The surface covered by the binder ran from the target's N-terminal segment across a highly charged helix to the neighbouring loops and strands. The target was a bacterial DUF4258 domain-containing protein, and the binder was an antibody Fv. All structures and outcomes described here were predicted by modelling, and none was tested experimentally.

Target sequence: MGSPEYVLTQHAREVLEKRGIPLEWIERALAFPETVEKDRVDPSLEHRLVRIPERGKVLRVVVNPKPHPMRVVTVFLDQRVVL

Starting binder: VH: DVQLQESGPSLVKPSQTLSLTCSVTGDSVSRSRRSWIRKFPGNRLEYMGYVDSLGKTNYNPSLKSRISITRDTSKNQYYLDLNSVTTEDTATYYCANAFFDYWGQGTLVTVSA VL: DIVLTQSPATLSVTPGNSVSLSCRASQSVSRYLHWYQQKSHESPRLLIKAASQRVSGIPSRFSGSGSGTDFTLSINSVETEDFGMYFCQQLLSSPSTFGGGTKLEIK

This is the structural model for those sequences.
Amino acid sequence: MGSPEYVLTQHAREVLEKRGIPLEWIERALAFPETVEKDRVDPSLEHRLVRIPERGKVLRVVVNPKPHPMRVVTVFLDQRVVL
Amino acid sequence: DVQLQESGPSLVKPSQTLSLTCSVTGDSVSRSRRSWIRKFPGNRLEYMGYVDSLGKTNYNPSLKSRISITRDTSKNQYYLDLNSVTTEDTATYYCANAFFDYWGQGTLVTVSA
Amino acid sequence: DIVLTQSPATLSVTPGNSVSLSCRASQSVSRYLHWYQQKSHESPRLLIKAASQRVSGIPSRFSGSGSGTDFTLSINSVETEDFGMYFCQQLLSSPSTFGGGTKLEIK
Repeated sequence: MGSPEYVLTQHAREVLEKRGIPLEWIERALAFPETVEKDRVDPSLEHRLVRIPERGKVLRVVVNPKPHPMRVVTVFLDQRVVL
Repeated sequence: DVQLQESGPSLVKPSQTLSLTCSVTGDSVSRSRRSWIRKFPGNRLEYMGYVDSLGKTNYNPSLKSRISITRDTSKNQYYLDLNSVTTEDTATYYCANAFFDYWGQGTLVTVSA
Repeated sequence: DIVLTQSPATLSVTPGNSVSLSCRASQSVSRYLHWYQQKSHESPRLLIKAASQRVSGIPSRFSGSGSGTDFTLSINSVETEDFGMYFCQQLLSSPSTFGGGTKLEIK
């Protein structure tokens, strides 16, 4: 499997730039998530989670995986989660 | 099919800048993260760094003051510049994709007076 | 930097026998470990991604296992085309790092 094909919503792009989240972390979550969770409200969305050792936190990537390319809706470092 | 091919000089003199090109076919150079890796004599591999789809770079700290990775979307190429080389920079240089499923053939660069 | 220690450095095997190659990380890399084969004068060939996911087109005699700090590449019934170098790579922490390799050679 090669690099995951994805697009960022404008919101996701703005959040990623504001919070200094490199695309490398998002791409790791899309390709090799440690945990995948179903979104509680929107069944088309899932949350893909990965550890970020550089920050000591978990990155949560909210994605719609059904379209091609996949659509990344938002991203954030989730301090409440330990993997 | 995605293909990567390195090109550049095979011999560079000490103190000069080593400059290599990776030509990408079958994909846009700006669509994903693009990496450089080198293999020293004796089979030691070193990850050098990348440029991502937003043009942001990340470099191995061991090379940070000497390395530059850039790209040109109009030519569908990305580049390695390594400044102030010594004989210890003699290696086979590879370009590779984000998750290393596609590698170039490699190009041997010898640094010698 | 995360150090990956591969053992043994050299493994001599008669074709038809099975082998296991070890990669140990100095700290946890979760499942973010790739395995490569590299034959003389060729570029590395990705065999296993994310510790255990065989790449399309790689023979089923290759398998990977492990997570955290201890990883194994297994080759069931080694074939003559399998001889060469094998490297592991961690992709969890920047900079990405490689193991020193295991040479698989004919006994």

Numbering is sequential along each chain and follows no antibody scheme. Binder residues are marked heavy or light, and unmarked residues belong to the target. In the starting design, which served as the initial running best, heavy Arg33 formed a salt bridge with Glu27, while heavy Phe99 and light Tyr32, His34, Lys49 and Ala50 gathered around Phe32.

The binder bearing heavy Y50N was predicted to engage the target far less tightly than the running best did. In CDR-H2, the tyrosine had rested against Glu24 and hydrogen-bonded to it. The shorter asparagine probably could not do the same, although the variant could not be placed reliably enough to tell.

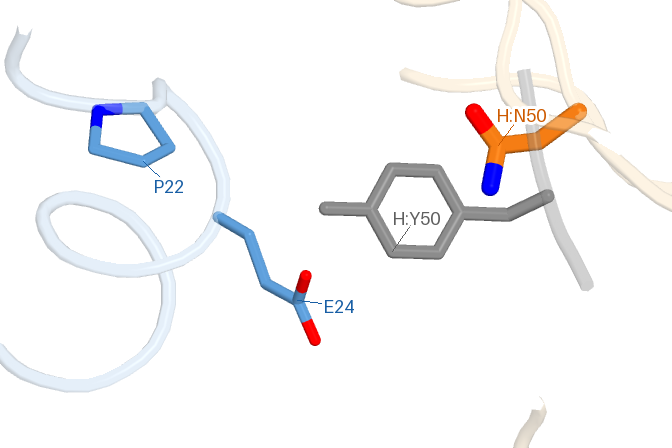
Heavy Y50N is shown near target Pro22 and Glu24, with the old side chain gray, the new one orange and target residues blue, as in all close-ups. The close-ups each come from a single predicted structure, whose polar contacts are dashed; the text counts only contacts that most of the models share.

The heavy R31N variant's modelled binding greatly underperformed the running best. This CDR-H1 arginine had only grazed Glu5, and the variant had no dependable binding mode. So slight a contact did not explain the loss.

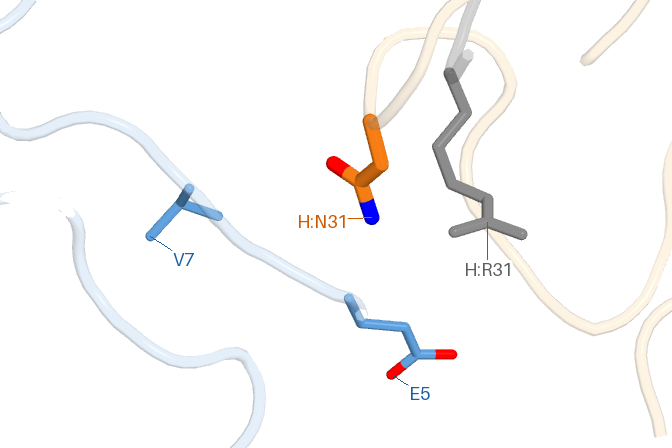
Heavy R31N is shown with target Glu5 and Val7.

Adding heavy A98L was expected to make binding much weaker. The CDR-H3 alanine had lain at the edge of contact with Ser3. Leucine may have been too bulky there, but the variant's placement was uncertain.

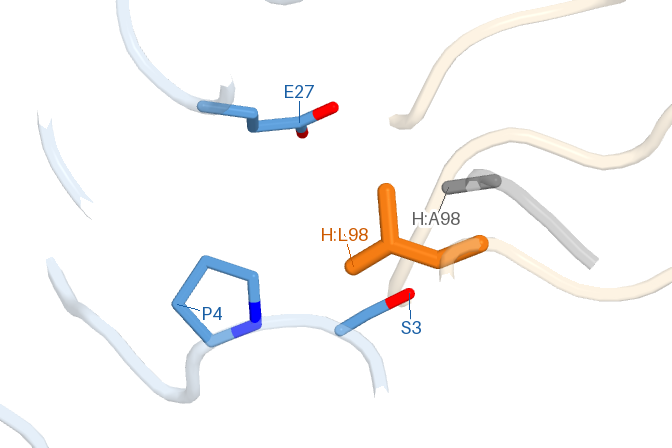
Heavy A98L is laid onto the earlier design's pose beside target Ser3, Pro4 and Glu27.

Computationally, the binder carrying heavy S32L + light K49R bound very unfavorably compared with the running best. The CDR-H1 leucine made fuller contact with Ser3 than serine had, and the framework arginine lay against Phe32 as lysine had. These contacts accounted for neither the decline nor which substitution caused it.

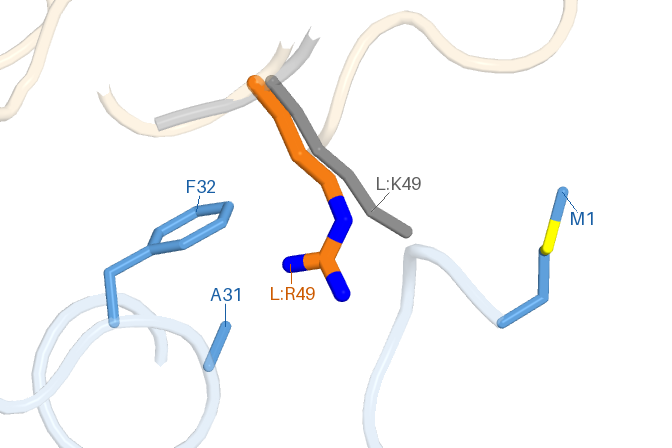
Light K49R is shown with target Met1, Ala31 and Phe32.

Applied to the running best, heavy A98D + light A50R was predicted to disfavor binding strongly. No reliable complex emerged. Alanines beside Ser3 and, in CDR-L2, against Phe32 had both given way to larger, charged residues. Either could have crowded the interface or been costly to bury.

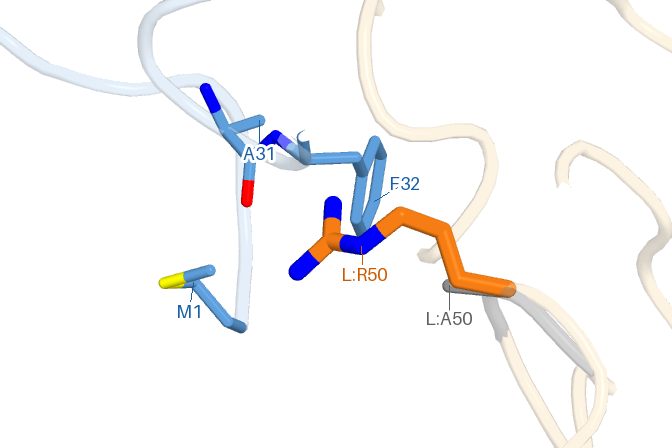
Light A50R is laid onto the earlier design's pose beside target Met1, Ala31 and Phe32.

The binder bearing light S30T engaged the target less tightly in the model than the running best did. The CDR-L1 serine had hydrogen-bonded to Glu34, whereas threonine only leaned against Glu34 and Arg51. Its extra methyl group may have turned the hydroxyl away from its partner.

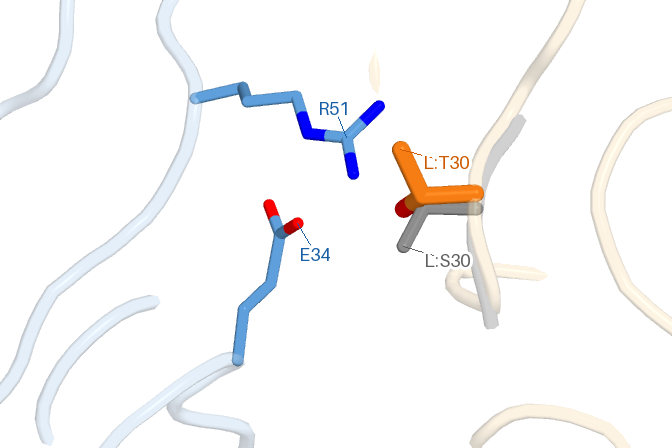
Light S30T is shown with target Glu34 and Arg51.

The light K49G variant's predicted binding underperformed the running best. Glycine removed the aliphatic stem that had covered Phe32, which plausibly loosened that patch. The binder also shifted, bringing heavy Arg31 against Tyr6 and Pro69 but breaking the hydrogen bonds from heavy Tyr50 to Glu24 and from heavy Asp101 to the Gly2 backbone.

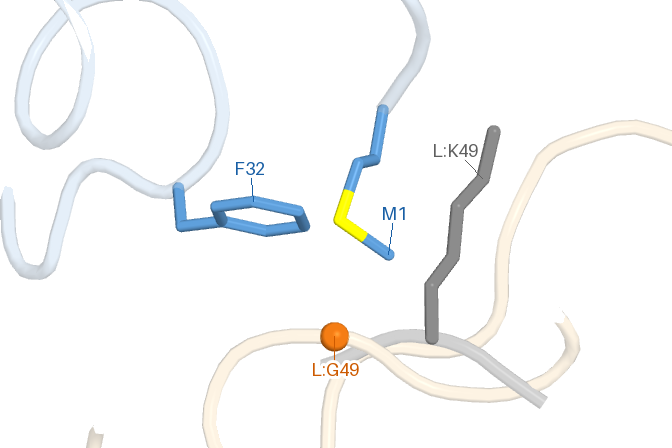
Light K49G is shown with target Met1 and Phe32.

Adding heavy S53I was expected to make binding tighter, and this variant became the running best. The CDR-H2 serine had scarcely reached Tyr6 and Leu23, whereas isoleucine settled against Tyr6. The binder moved, and heavy Arg31 formed a backbone-to-backbone hydrogen bond with Tyr6. This nonpolar contact and main-chain pairing apparently outweighed both the loss of heavy Tyr50's hold on Glu24 and the approach of heavy Asp27 to the similarly charged Glu5.

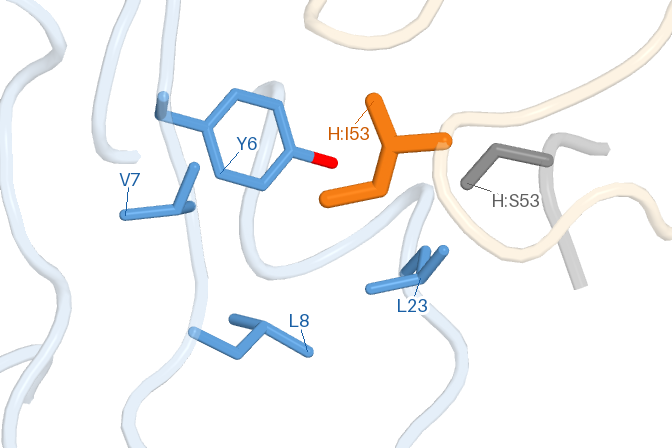
Heavy S53I is shown with target Tyr6, Val7, Leu8 and Leu23.

Computationally, the binder carrying light Y32H bound unfavorably compared with the running best. The CDR-L1 tyrosine had spanned Arg28, Phe32 and Pro53 and hydrogen-bonded to the Arg51 backbone. Histidine kept Phe32 and found a hydrogen bond to Glu34, but seemed too small to bridge the rest. The binder shifted back toward Glu24 and lost its backbone pairing with Tyr6.

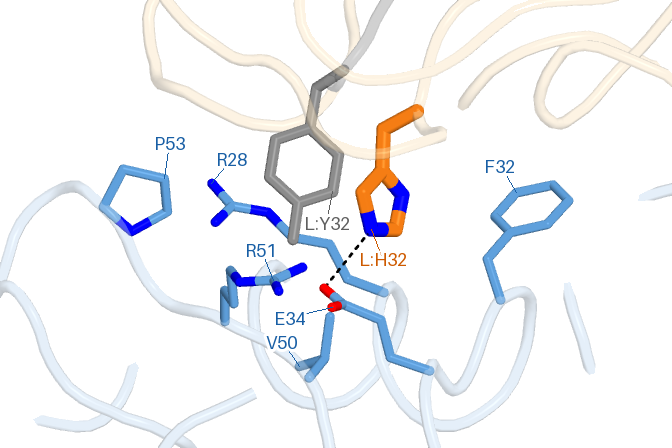
Light Y32H is shown with target Arg28, Phe32, Glu34, Arg51 and Pro53.

Applied to the running best, heavy L54V + heavy F99Y strongly disfavored binding in the model. Valine in CDR-H2 still met Leu23, and tyrosine in CDR-H3 kept phenylalanine's contacts while adding a hydrogen bond to the Glu27 backbone. However, heavy Asn97 left Ser3, and light Lys49 lost a hydrogen bond to the Ala31 backbone. Fitting in the hydroxyl may have disturbed these neighbours, but the substitutions were not tested separately.

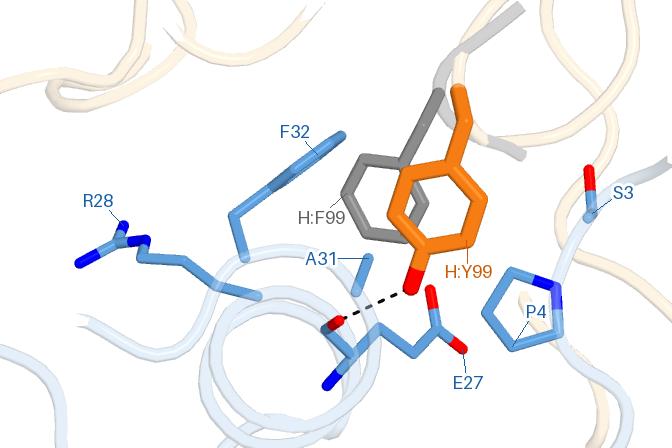
Heavy F99Y is shown with target Pro4, Glu27, Ala31 and Phe32.

The binder bearing light R31L + light L92K was predicted to engage the target far less tightly than the running best did. The CDR-L1 arginine had touched Glu34 while lying close to the positive Arg51, and the CDR-L3 leucine had rested on Pro53. The variant's position could not be established. Placing a charge at the nonpolar Pro53 contact, near Arg28, was one possible cause.

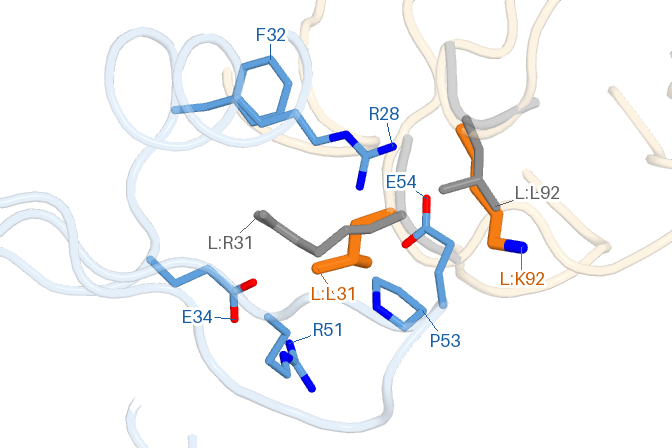
Light R31L + light L92K is shown with target Arg28, Glu34, Arg51 and Pro53.

The heavy D101S + light R31F variant's modelled binding outperformed the running best, which it replaced. Phenylalanine lay across Glu34, Val50 and Arg51, offering a broad nonpolar face where arginine had brought like charges together. Serine gave up the CDR-H3 aspartate's contact with Gly2, while light Gln53 gained a hydrogen bond to the Pro33 backbone. The contacts pointed to the phenylalanine, though its share of the gain was not isolated.

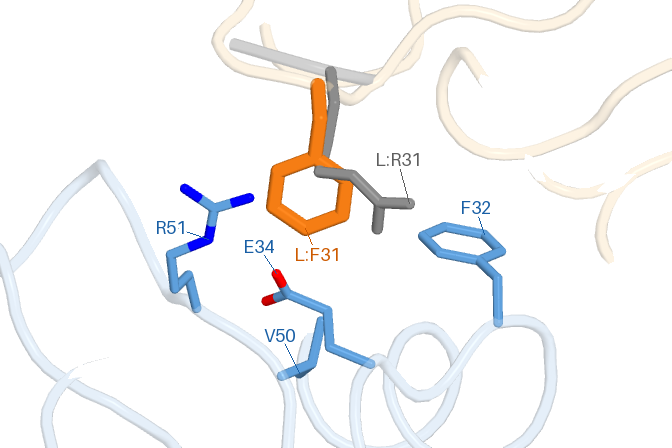
Light R31F is shown with target Phe32, Glu34, Val50 and Arg51.

Adding heavy D27Y + light Q53F was expected to make binding weaker. Tyrosine in CDR-H1 stayed against Glu5 without the aspartate's repelling charge. Phenylalanine in CDR-L2, however, could not reproduce glutamine's hydrogen bond to the Pro33 backbone and made no lasting contact, which may have outweighed any electrostatic relief.

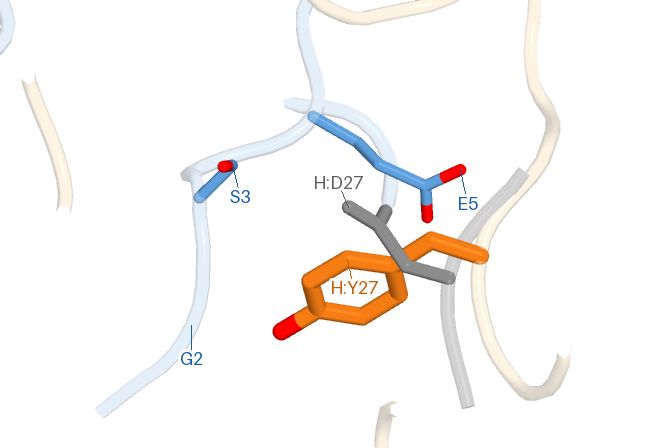
Heavy D27Y is shown with target Gly2, Ser3 and Glu5.

Computationally, the binder carrying heavy R31N + heavy S101P bound favorably compared with the running best, and both substitutions were carried forward. Asparagine relinquished Glu5 but kept the Pro69 contact and the Tyr6 backbone pairing. Proline met Gly2 and Ser3, where serine had lacked a steady partner. Heavy Val2 also reached Glu5, heavy Ile53 reached Leu8, and heavy Ser32 hydrogen-bonded to the Pro4 backbone. Since heavy R31N alone had fared very poorly in the starting design, its effect seemed to depend on context, perhaps the shifted binding mode or the proline.

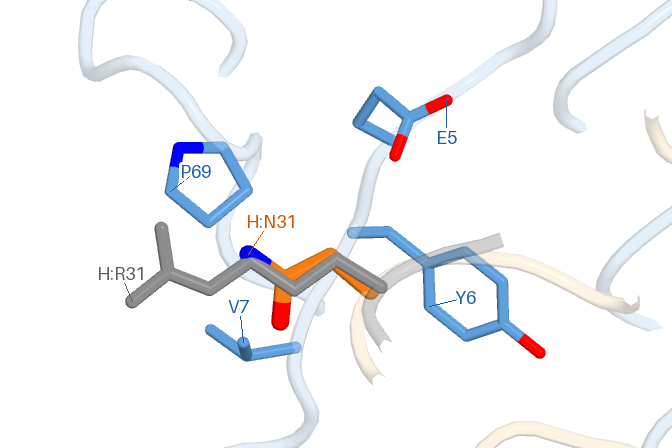
Heavy R31N is shown with target Glu5, Tyr6, Val7 and Pro69.

Applied to the running best, heavy N31L + heavy R33K was predicted to disfavor binding. Leucine preserved the Tyr6 pairing and touched Glu5 and Pro69. The arginine had formed salt bridges with both Glu24 and Glu27, but lysine, lacking the broad guanidinium group, held only Glu27. The recently gained contacts of heavy Val2, Ser32 and Ile53 also disappeared, and either substitution could have contributed.

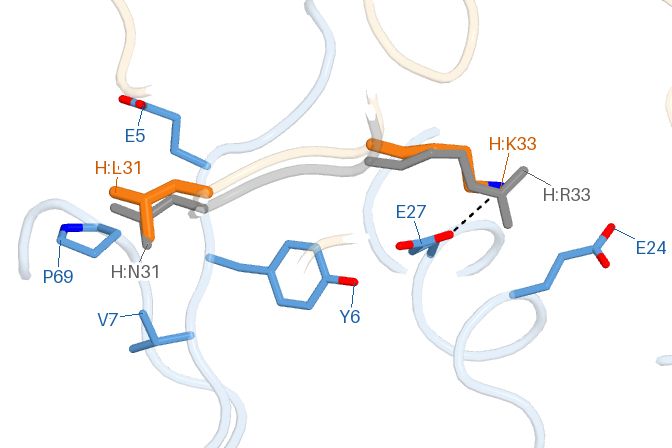
Heavy N31L + heavy R33K is shown with target Glu5, Tyr6, Glu24, Glu27 and Pro69.

The binder bearing heavy Y102K + light S30G engaged the target less tightly in the model than the running best did. The CDR-H3 tyrosine had covered Gly2 and the serine had touched Pro53, but neither replacement held a contact. Light Phe31 also lost Phe32, Glu34 and Val50, possibly because the adjacent glycine made CDR-L1 more flexible.

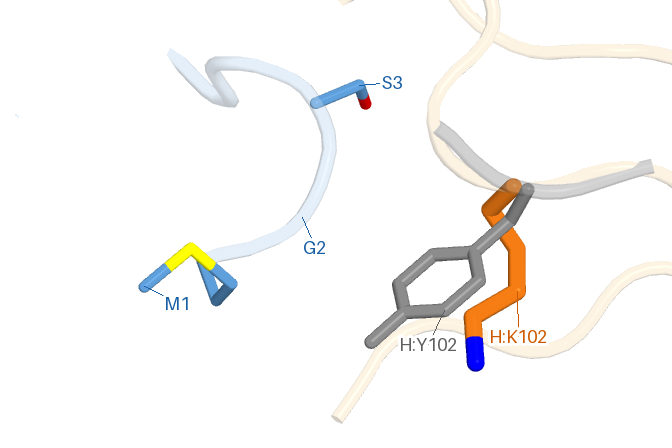
Heavy Y102K is shown with target Met1, Gly2 and Ser3.

The light Y32D variant's predicted binding greatly underperformed the running best, and its orientation on the target was unresolved. The tyrosine had hydrogen-bonded to Arg28 and the Arg51 backbone while contacting Phe32 and Pro53. Despite the nearby arginines, a short acid evidently could not replace it, consistent with the need for a large ring suggested by histidine.

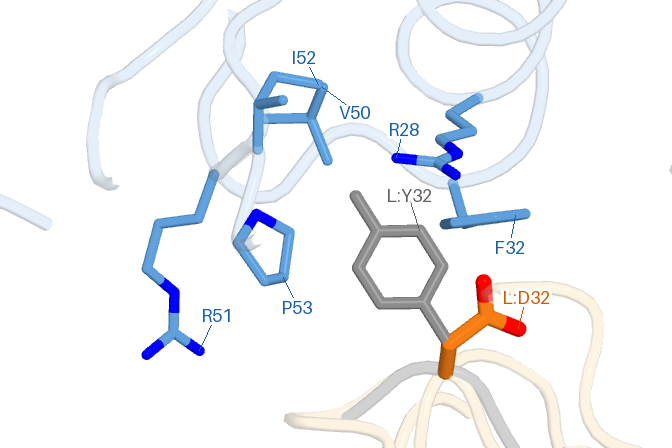
Light Y32D is laid onto the earlier design's pose beside target Arg28, Phe32, Arg51 and Pro53.

The best design overall therefore differed from the start by heavy R31N + heavy S53I + heavy D101P + light R31F. It was predicted to bind far better than the starting design, with a confidently modelled interface.

Final binder: VH: DVQLQESGPSLVKPSQTLSLTCSVTGDSVSNSRRSWIRKFPGNRLEYMGYVDILGKTNYNPSLKSRISITRDTSKNQYYLDLNSVTTEDTATYYCANAFFPYWGQGTLVTVSA VL: DIVLTQSPATLSVTPGNSVSLSCRASQSVSFYLHWYQQKSHESPRLLIKAASQRVSGIPSRFSGSGSGTDFTLSINSVETEDFGMYFCQQLLSSPSTFGGGTKLEIK

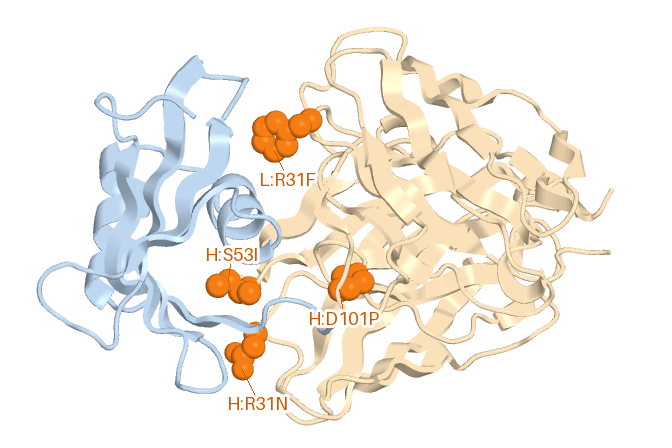
The whole final complex is shown with the target pale blue, the binder pale orange and the side chains that differ from the start as orange spheres.

Taken together, the predictions favored a binder that held the N-terminal strand, the acidic helix and the Phe32 patch at once. The strand suited a hydrophobic residue at heavy 53 against Tyr6 and Leu8, backbone pairing from heavy 31, and proline and tyrosine at heavy 101 and 102 against the N-terminus. The helix suited arginine at heavy 33 for Glu24 and Glu27. Around Phe32, the favored residues were tyrosine at light 32, phenylalanine at light 31 and heavy 99, lysine at light 49, and a hydrogen-bonding glutamine at light 53, with serine at light 30 and leucine at light 92 beside Pro53.

The predictions argued against enlarging heavy Ala98, shortening heavy Tyr50 or light Tyr32, and introducing glycine at light 30 or 49. New charges at light 50 and 92 also appeared unwelcome. Several of these preferences rested on paired substitutions or a single background and remained tentative, as the contrasting outcomes with heavy R31N illustrated.